User: The target is a single-stranded DNA-binding protein from Verrucomicrobiota: MANFNKVILLGNLTRDPELRVTPKGTSVCQFGMAVNRVYRSGDETQEETTFVDLEAWGKQAEIISKYVSKGNPLFVEGRLKFDSWESKEGEKRSKLKVIVENMQLMGSRGDNGGSQSGGSYTPAQRSAPSPSNQTPSAGDDIEEDVPF

The starting design is a 74-residue minibinder: GHAEMRAARRLLDEIVRELRREAKDLPGGSFIFIINIDAEAGLSASEIKAQLRRYRREGLREIAAIRAALRRRQ

This is the structural model for those sequences.
């Protein structure tokens, strides 16, 4: 592999992700993110927003489309991919995008660890697919499988 | 060898985890960083690790600069 190439990105989604399924049955999710870079120029602080197109496949596509919405932050580890093609009218087109290789839901971390309130029982989502408990409490089996 | 290359890959993973921890408190969409080392150019694992450590310093410096710039905006 070529081999130590990584893109590391923390940004916010610019629109709700779109989940689709290919003819072969594989999930794919396309979405965009904004990254707001802050830097100093002269004696003033400046901001620059960069928009990045991303694409996730398989299980990660499903997780992103289910748990992340416009405006939410997402941490992504991925690789760059340059696509090029020709339109029906013969025009050359190209697009640079990031292919997600791993990601972390940032909202789940800060969402509410909370204490909640009581009421808003946040439904549920505790995202908790945490396995239950994993585990074996009793050291019996080893290899436990975590259901994911 | 192979064991040394696996160690270099573990170092990359550690660096990514460190940058994630350091960047997680940055407000909304603040960070993008690209690591690219052409291992096919004949680099040894030691040379790859040296470049990875340079990337680590650069990533941490960028995060710190972002934090400093955000503080001045307030």
């Amino acid at each position: 592999m070529a081999n130590f190439n990584k893109v590391i990105l923390l940004g916010n989604l610019t629109r709700d992700p779109e989940l689709r399924v290919t003819p072969k049955g594989t999930s794919v999710c396309q979405f965009g993110m904004a990254v707001n870079r802050v830097y100093r120029s002269g004696d003033e602080t400046q901001e620059e927003t960069t928009f990045v197109d991303l694409e996730a496949w398989g299980k990660q596509a499903e997780i992103i489309s289910k748990y992340v919405s416009k405006g939410n932050p997402l941490f992504v580890e991925g690789r760059l991919k340059f696509d090029s093609w020709e339109s029906k009218e013969g025009e050359k087109r190209s697009k640079l995008k990031v292919i997600v290789e791993n990601m972390q839901l940032m909202g789940s971390r800060g969402d509410n660890g909370g204490s909640q309130s009581g009421g808003s029982y946040t439904p549920a989502q505790r995202s908790a697919p945490s396995p239950s408990n994993q585990t074996p409490s009793a050291g019996d089996d080893i290899e436990e499988d975590v259901p994911f | 060898g192979h064991a040394e290359m696996r160690a270099a890959r573990r170092l990359l993973d550690e660096i990514v985890r460190e940058l994630r921890r350091e960047a997680k408190d940055l407000p909304g969409g603040s960070f993008i960083f690209i690591i690219n080392i052409d291992a096919e150019a004949g680099l040894s694992a030691s040379e790859i690790k040296a470049q990875l450590r340079r990337y680590r310093r650069e990533g941490l410096r960028e995060i710190a600069a972002i934090r400093a710039a955000l503080r001045r905006r307030q």

Where does it sit?

Advisor: Its strand pairs with a target strand through backbone hydrogen bonds to target Phe4, Lys6, Ile8 and Leu10. Its first helix covers target Phe4, Ile8, Phe75 and Glu77, while its second reaches target Arg37, Val38 and Glu47. All structures and binding outcomes here are computed, and none is measured.

User: With that design as the reference, what does I32L do?

Advisor: Binder Ile32, on the strand, rests against target Leu9 and Val35. The variant is expected to be a far stronger binder and becomes the reference. Leucine keeps both partners while the pose shifts, bringing binder Ser30 against target Val35 and Asn36, and binder Ile34 against target Leu80. Its different branching probably lets the whole strand settle better.

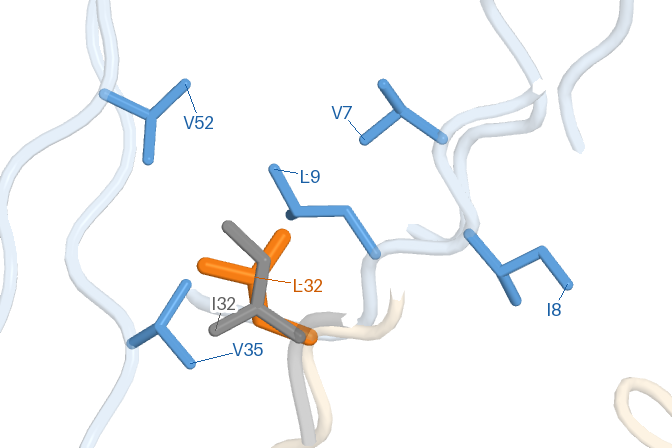
I32L near target Leu9 and Val35, with the old side chain gray, the new one orange and target residues blue. In every panel, a dashed line is a polar contact in that particular model; the text counts only contacts that most of the models share.

User: What about R73K?

Advisor: Binder Arg73, in the second helix, touches target Thr45 and forms a salt bridge with target Glu47. Predicted binding is about the same, so the reference stays. Lysine loses the threonine contact but keeps the bridge, suggesting that either positive side chain serves.

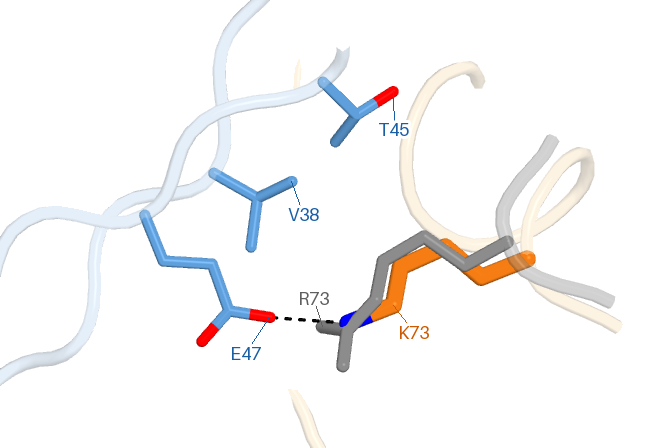
R73K beside target Val38, Thr45 and Glu47.

User: And E62L, in the same helix?

Advisor: Binder Glu62 only grazes target Arg37 in the reference. A weaker binder is expected, and the edit is dropped. Leucine finds no lasting partner, and although contacts form elsewhere, binder Ser30 stops resting against target Asn36. Losing a negative charge near the arginine may be the cost.

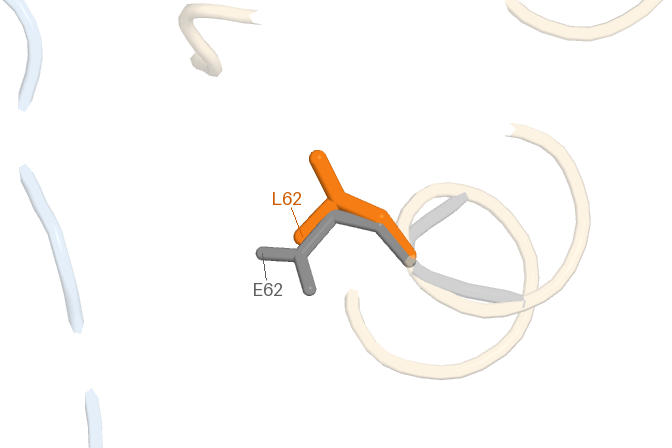
E62L, with the old binder laid onto the new pose and no target residue near enough to draw.

User: How does F33Y fare?

Advisor: Binder Phe33 pairs with target Ile8, backbone to backbone. This variant is expected to bind comparably and is not kept. Tyrosine makes the same bond, and its hydroxyl seems to add nothing.

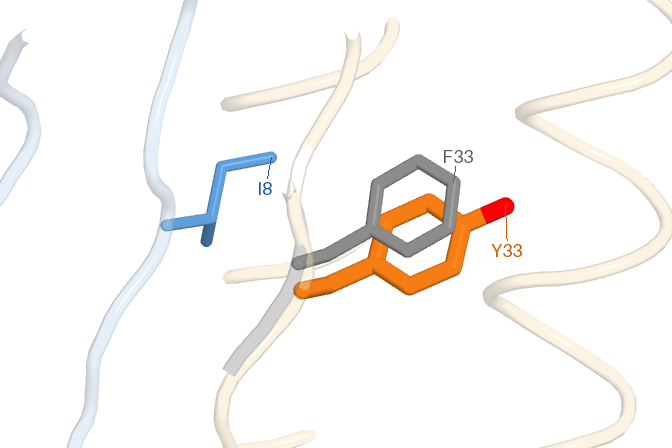
F33Y next to target Ile8.

User: And F33W?

Advisor: Starting again from phenylalanine and its backbone bond, this edit is expected to give a weaker binder, so Phe33 stays. Tryptophan retains the bond and presses against target Lys6 and Ile8, but the pose moves. Accommodating the larger ring may cost more than the added contacts return.

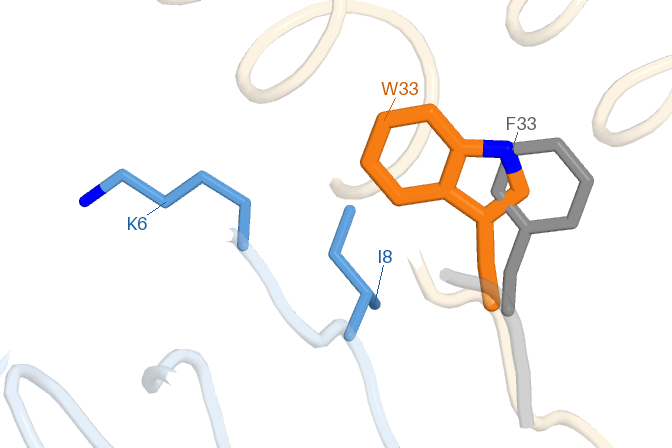
F33W with target Lys6 and Ile8.

User: What happens with A23V, D25S and D38P together?

Advisor: Binder Ala23, in the first helix, just reaches target Leu10 and Phe75. Binder Asp25 in that helix and Asp38 in a loop have no steady partners. The variant is expected to be a stronger binder, and all three edits enter the reference. Valine nestles against both of alanine's neighbors, serine stays free, and proline brushes target Asn3. Binder Arg20 also settles against target Glu77. Fuller hydrophobic packing is a plausible reason, but no edit can be credited alone.

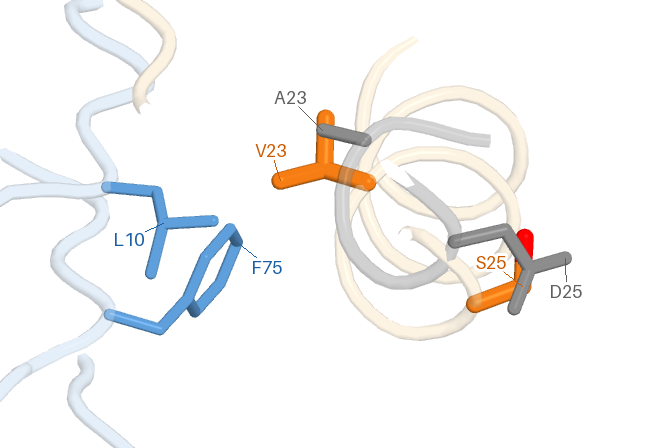
A23V and D25S, with target Leu10 and Phe75.

User: What does L26W do?

Advisor: Binder Leu26, in the loop before the strand, lightly touches target Arg109. With tryptophan, a far weaker binder is expected, so leucine remains. The ring reaches target Leu10, but binder Arg20 loses its packing against target Glu77, and binder Lys24 lets go of target Gln104. Such bulk may dislodge the end of the helix.

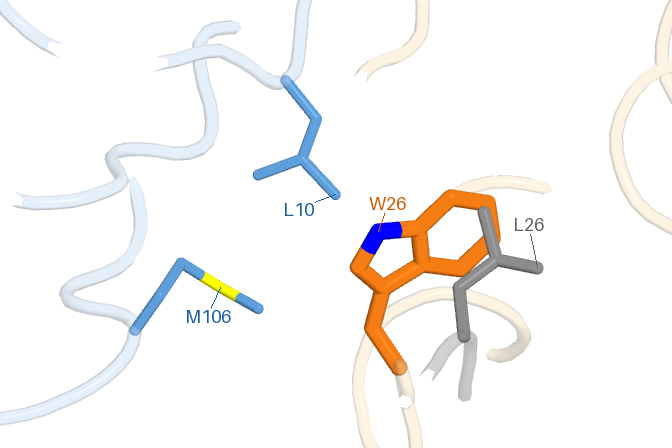
L26W near target Leu10 and Met106.

User: How about V16Y?

Advisor: Binder Val16, in the first helix, sits against target Lys6, Ile8 and Glu77. The variant is expected to be a much weaker binder and is set aside. Tyrosine keeps those partners and adds a hydrogen bond to the glutamate, yet the pose shifts, separating binder Ala8 from target Phe4 and binder Leu19 from target Ile8. The ring is probably too large to fit under the helix.

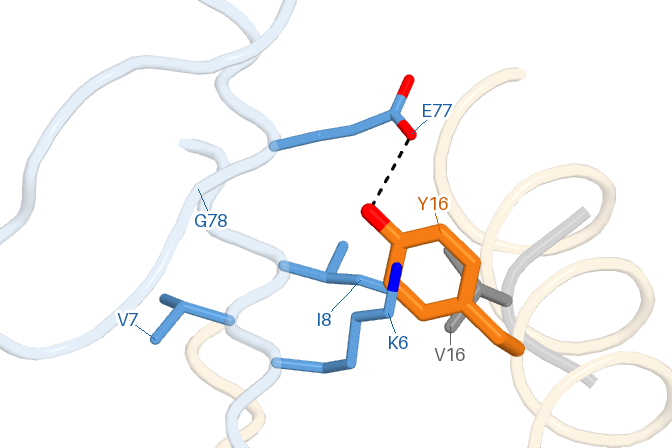
V16Y among target Lys6, Ile8 and Glu77.

User: And V16L?

Advisor: Compared with valine on those same three target residues, leucine is expected to bind about equally, so valine stays. It touches target Lys6 and Ile8 but not Glu77, and binder Arg9 loses a hydrogen bond to the backbone of target Asn3. A modest aliphatic enlargement appears tolerable.

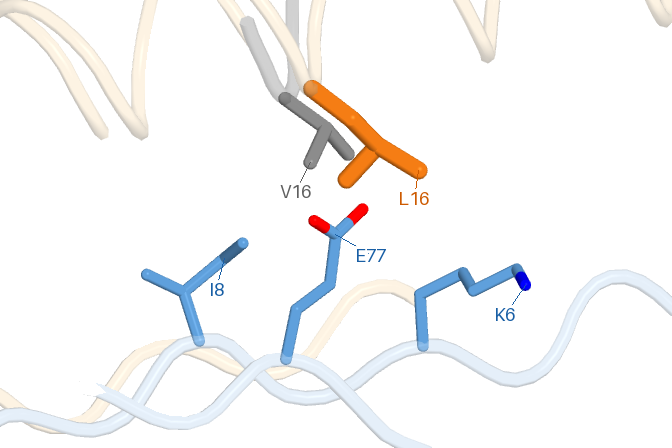
V16L facing target Lys6, Ile8 and Glu77.

User: What comes of I34Y?

Advisor: Binder Ile34, on the strand, leans on target Val7. Predicted binding hardly changes, and the reference stands. Tyrosine spreads across target Asn5, Lys6, Val7 and Leu80 and hydrogen-bonds to the asparagine. The contacts do not explain why this brings no gain.

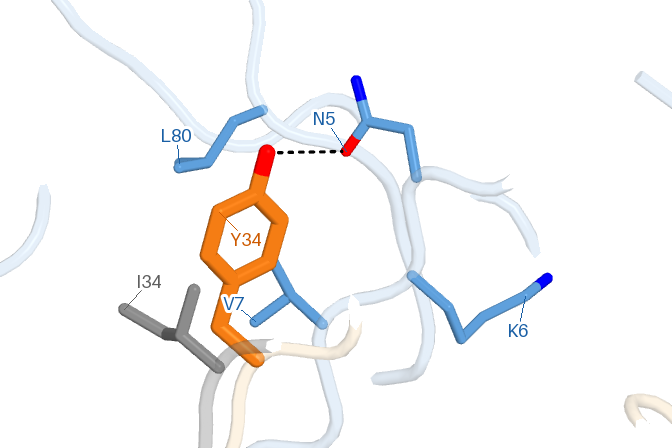
I34Y with target Asn5, Lys6, Val7 and Leu80.

User: What about combining S30V, I34K and N36F?

Advisor: Binder Ser30, in the loop, touches target Val35 and Asn36 and hydrogen-bonds to the latter's backbone. Binder Ile34 meets target Val7, and the binder's own Asn36 skims target Phe4 and Asn5. The combination is expected to be a far weaker binder and is discarded. In a shifted pose, valine adds target Leu10 and Gly11 but cannot make serine's bond, lysine only grazes target Lys6 and Val7, and phenylalanine lies against target Asn5. The lost bond and looser strand packing could both contribute.

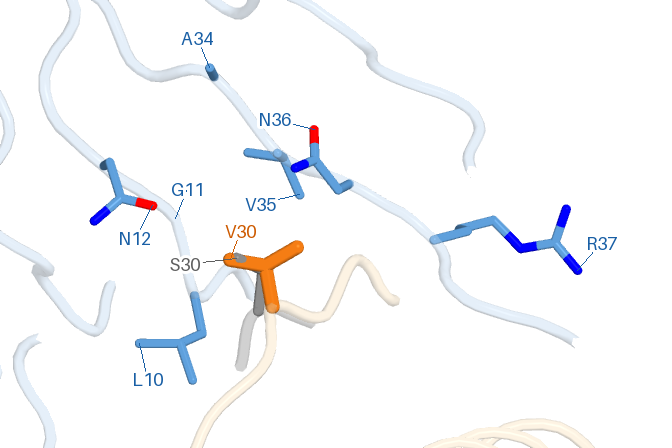
S30V near target Leu10, Gly11, Val35 and Asn36.

User: And I35D?

Advisor: Binder Ile35 makes a backbone hydrogen bond with target Lys6. A much weaker binder is expected, so isoleucine is retained. No reliable placement emerges, leaving no contacts to interpret. Aspartate generally suits strands poorly and may destabilize this one.

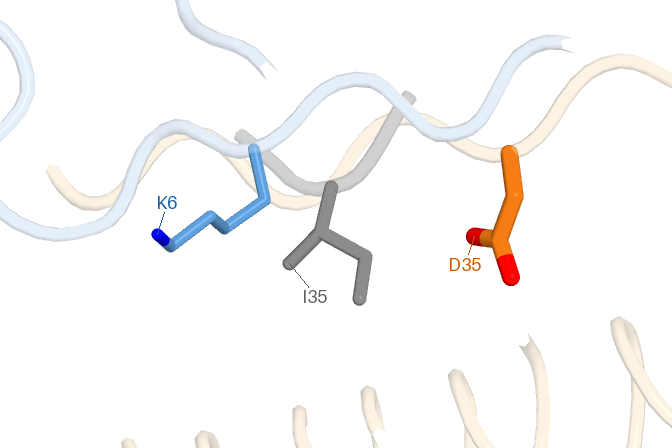
I35D laid onto the earlier design's pose, beside target Lys6.

User: What does R72N change?

Advisor: Binder Arg72, in the second helix, has no consistent target contact. The variant is expected to be neither stronger nor weaker and is not adopted. Asparagine also lacks a partner, which probably explains the indifference, though binder Ala69 now meets target Val38.

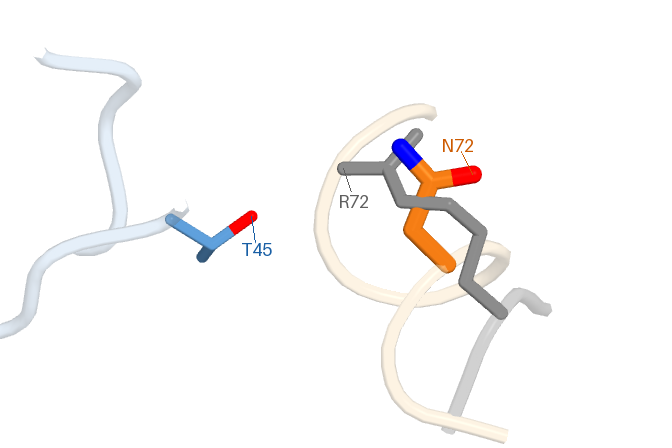
R72N with target Thr45.

User: How does M5Y do?

Advisor: Binder Met5, early in the first helix, brushes target Phe4. Expected binding is similar, leaving the reference unchanged. The pose shifts, and both the tyrosine and binder Ala39 touch target Met1, a chain end that may be too mobile to offer much grip.

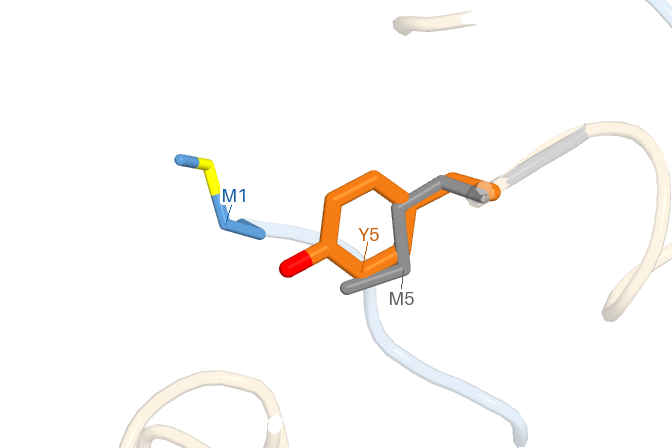
M5Y near target Met1, with the old binder laid onto the new pose.

User: What about L26R, F31V and R72K together?

Advisor: Binder Leu26 grazes target Arg109, and binder Arg72 is free. On the strand, binder Phe31 covers target Ile8 and pairs with the backbone of target Leu10. This variant is expected to be a far weaker binder and is dropped. Valine keeps the backbone bond but loses the packing, while neither new basic residue finds a steady partner. Binder Ser30 also loses its hydrogen bond. Removing the ring may loosen the interface, though the edits are not separated.

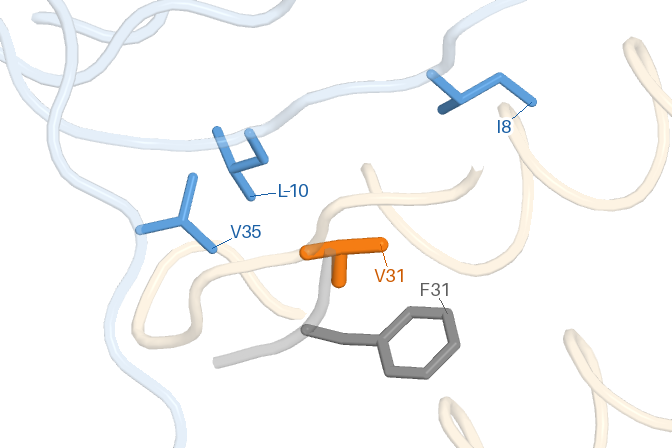
F31V with target Ile8, Leu10 and Val35.

User: And L26F, I34V and R72I?

Advisor: Again, binder Leu26 skims target Arg109, binder Ile34 rests on target Val7, and binder Arg72 has no partner. A comparable binder is expected, so none is carried forward. As the pose shifts, phenylalanine reaches target Leu10, valine target Val7 and Leu80, and isoleucine target Arg40. Binder Arg9 loses its bond to target Asn3, so gains and losses may cancel.

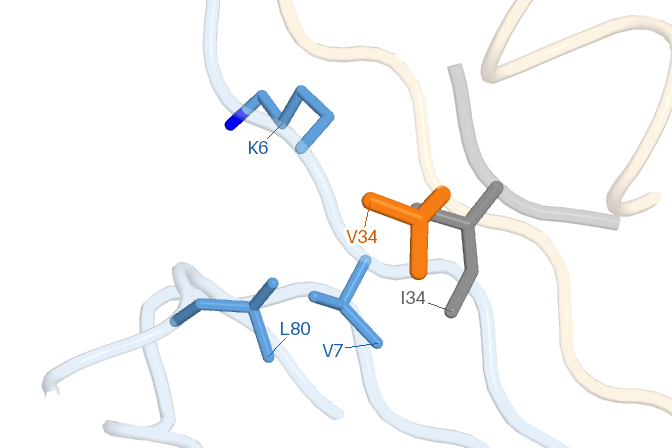
I34V beside target Lys6, Val7 and Leu80.

User: What happens with V16F, G29E and I35Y?

Advisor: Binder Val16 contacts target Lys6, Ile8 and Glu77, binder Gly29 in the loop just reaches target Leu10, and binder Ile35 pairs with target Lys6. Together the edits are expected to make a much weaker binder, and the reference holds. The complex is too uncertain to read contacts from. A ring at position 16 may crowd the helix, as tyrosine seems to, but either other edit could be responsible.

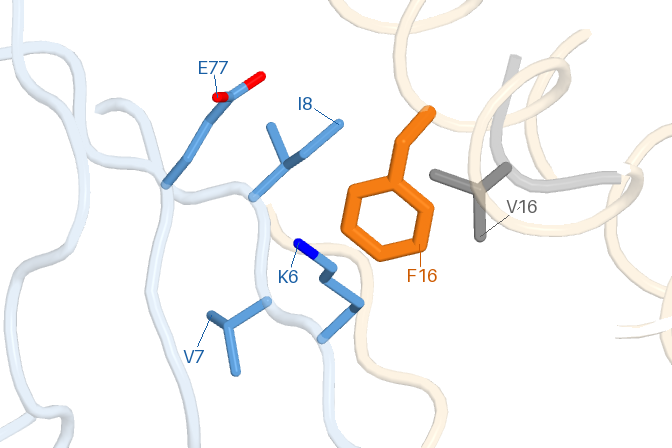
V16F with target Lys6, Val7, Ile8 and Glu77.

User: How about K24L?

Advisor: Binder Lys24, late in the first helix, touches and hydrogen-bonds to target Gln104. The variant is expected to be a stronger binder and becomes the reference. Leucine gives up the bond but lies against target Phe75, Gln104 and Met106. Covering this largely hydrophobic patch is probably worth more than an exposed polar link.

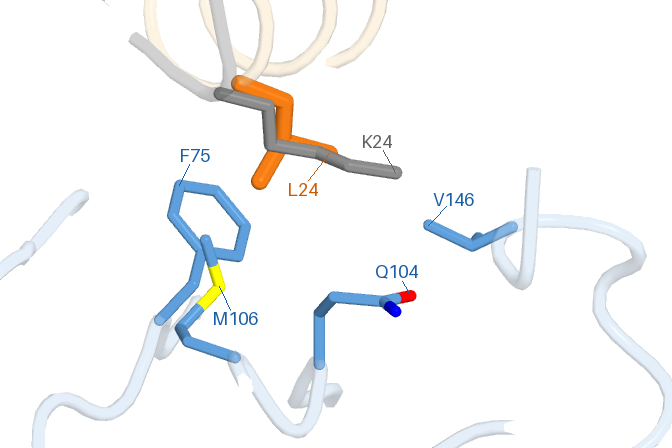
K24L among target Phe75, Gln104 and Met106.

User: And K49M?

Advisor: Binder Lys49, in the second helix, makes no lasting target contact. Predicted binding stays level, and the edit is left out. Binder Ile37 gains packing against target Phe4, but methionine itself has no partner and likely lies too far away to matter.

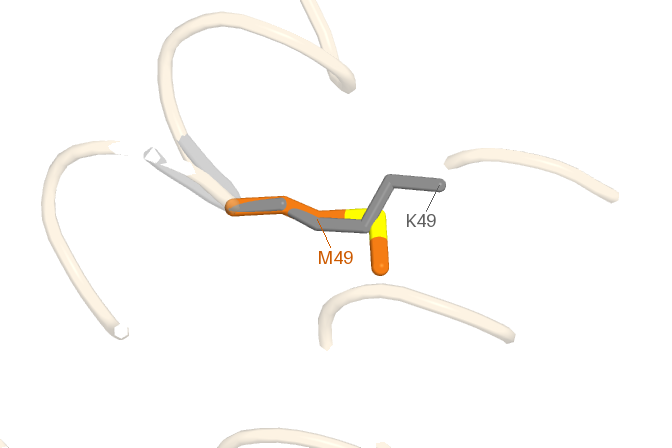
K49M, with the old binder laid onto the new pose and no target residue within drawing range.

User: Which design is best overall?

Advisor: The one carrying A23V, K24L, D25S, I32L and D38P, which has a confidently predicted interface and is expected to be a far stronger binder than the start: GHAEMRAARRLLDEIVRELRREVLSLPGGSFLFIINIPAEAGLSASEIKAQLRRYRREGLREIAAIRAALRRRQ

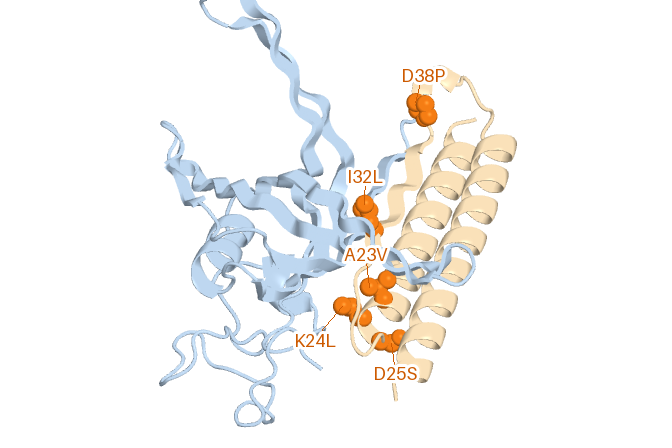
The final complex, with the target pale blue, the binder pale orange and side chains that differ from the start as orange spheres.

User: What does this target want from a binder?

Advisor: The predictions favor a strand whose positions 31, 33, 35 and 37 pair with the backbone of target Leu10, Ile8, Lys6 and Phe4. Binder Leu32 against target Leu9 and Val35 gives the clearest single gain. Binder Ser30, with its hydrogen bond, and Phe31, over target Ile8, look worth keeping, though that evidence comes from combined edits.

On the first helix, they favor binder Ala8, Arg9 and Leu12 around target Phe4, valine or leucine at 16, and binder Arg20 bridging to target Glu77. Aliphatic side chains at 23 and 24 suit the patch of target Leu10, Phe75 and Met106, with only Leu24 assessed alone.

They disfavor tyrosine at binder position 16, tryptophan at 26 or 33, aspartate at 35 and leucine at 62. Large rings that add local contacts while disturbing the surrounding fit are the recurring thing to avoid.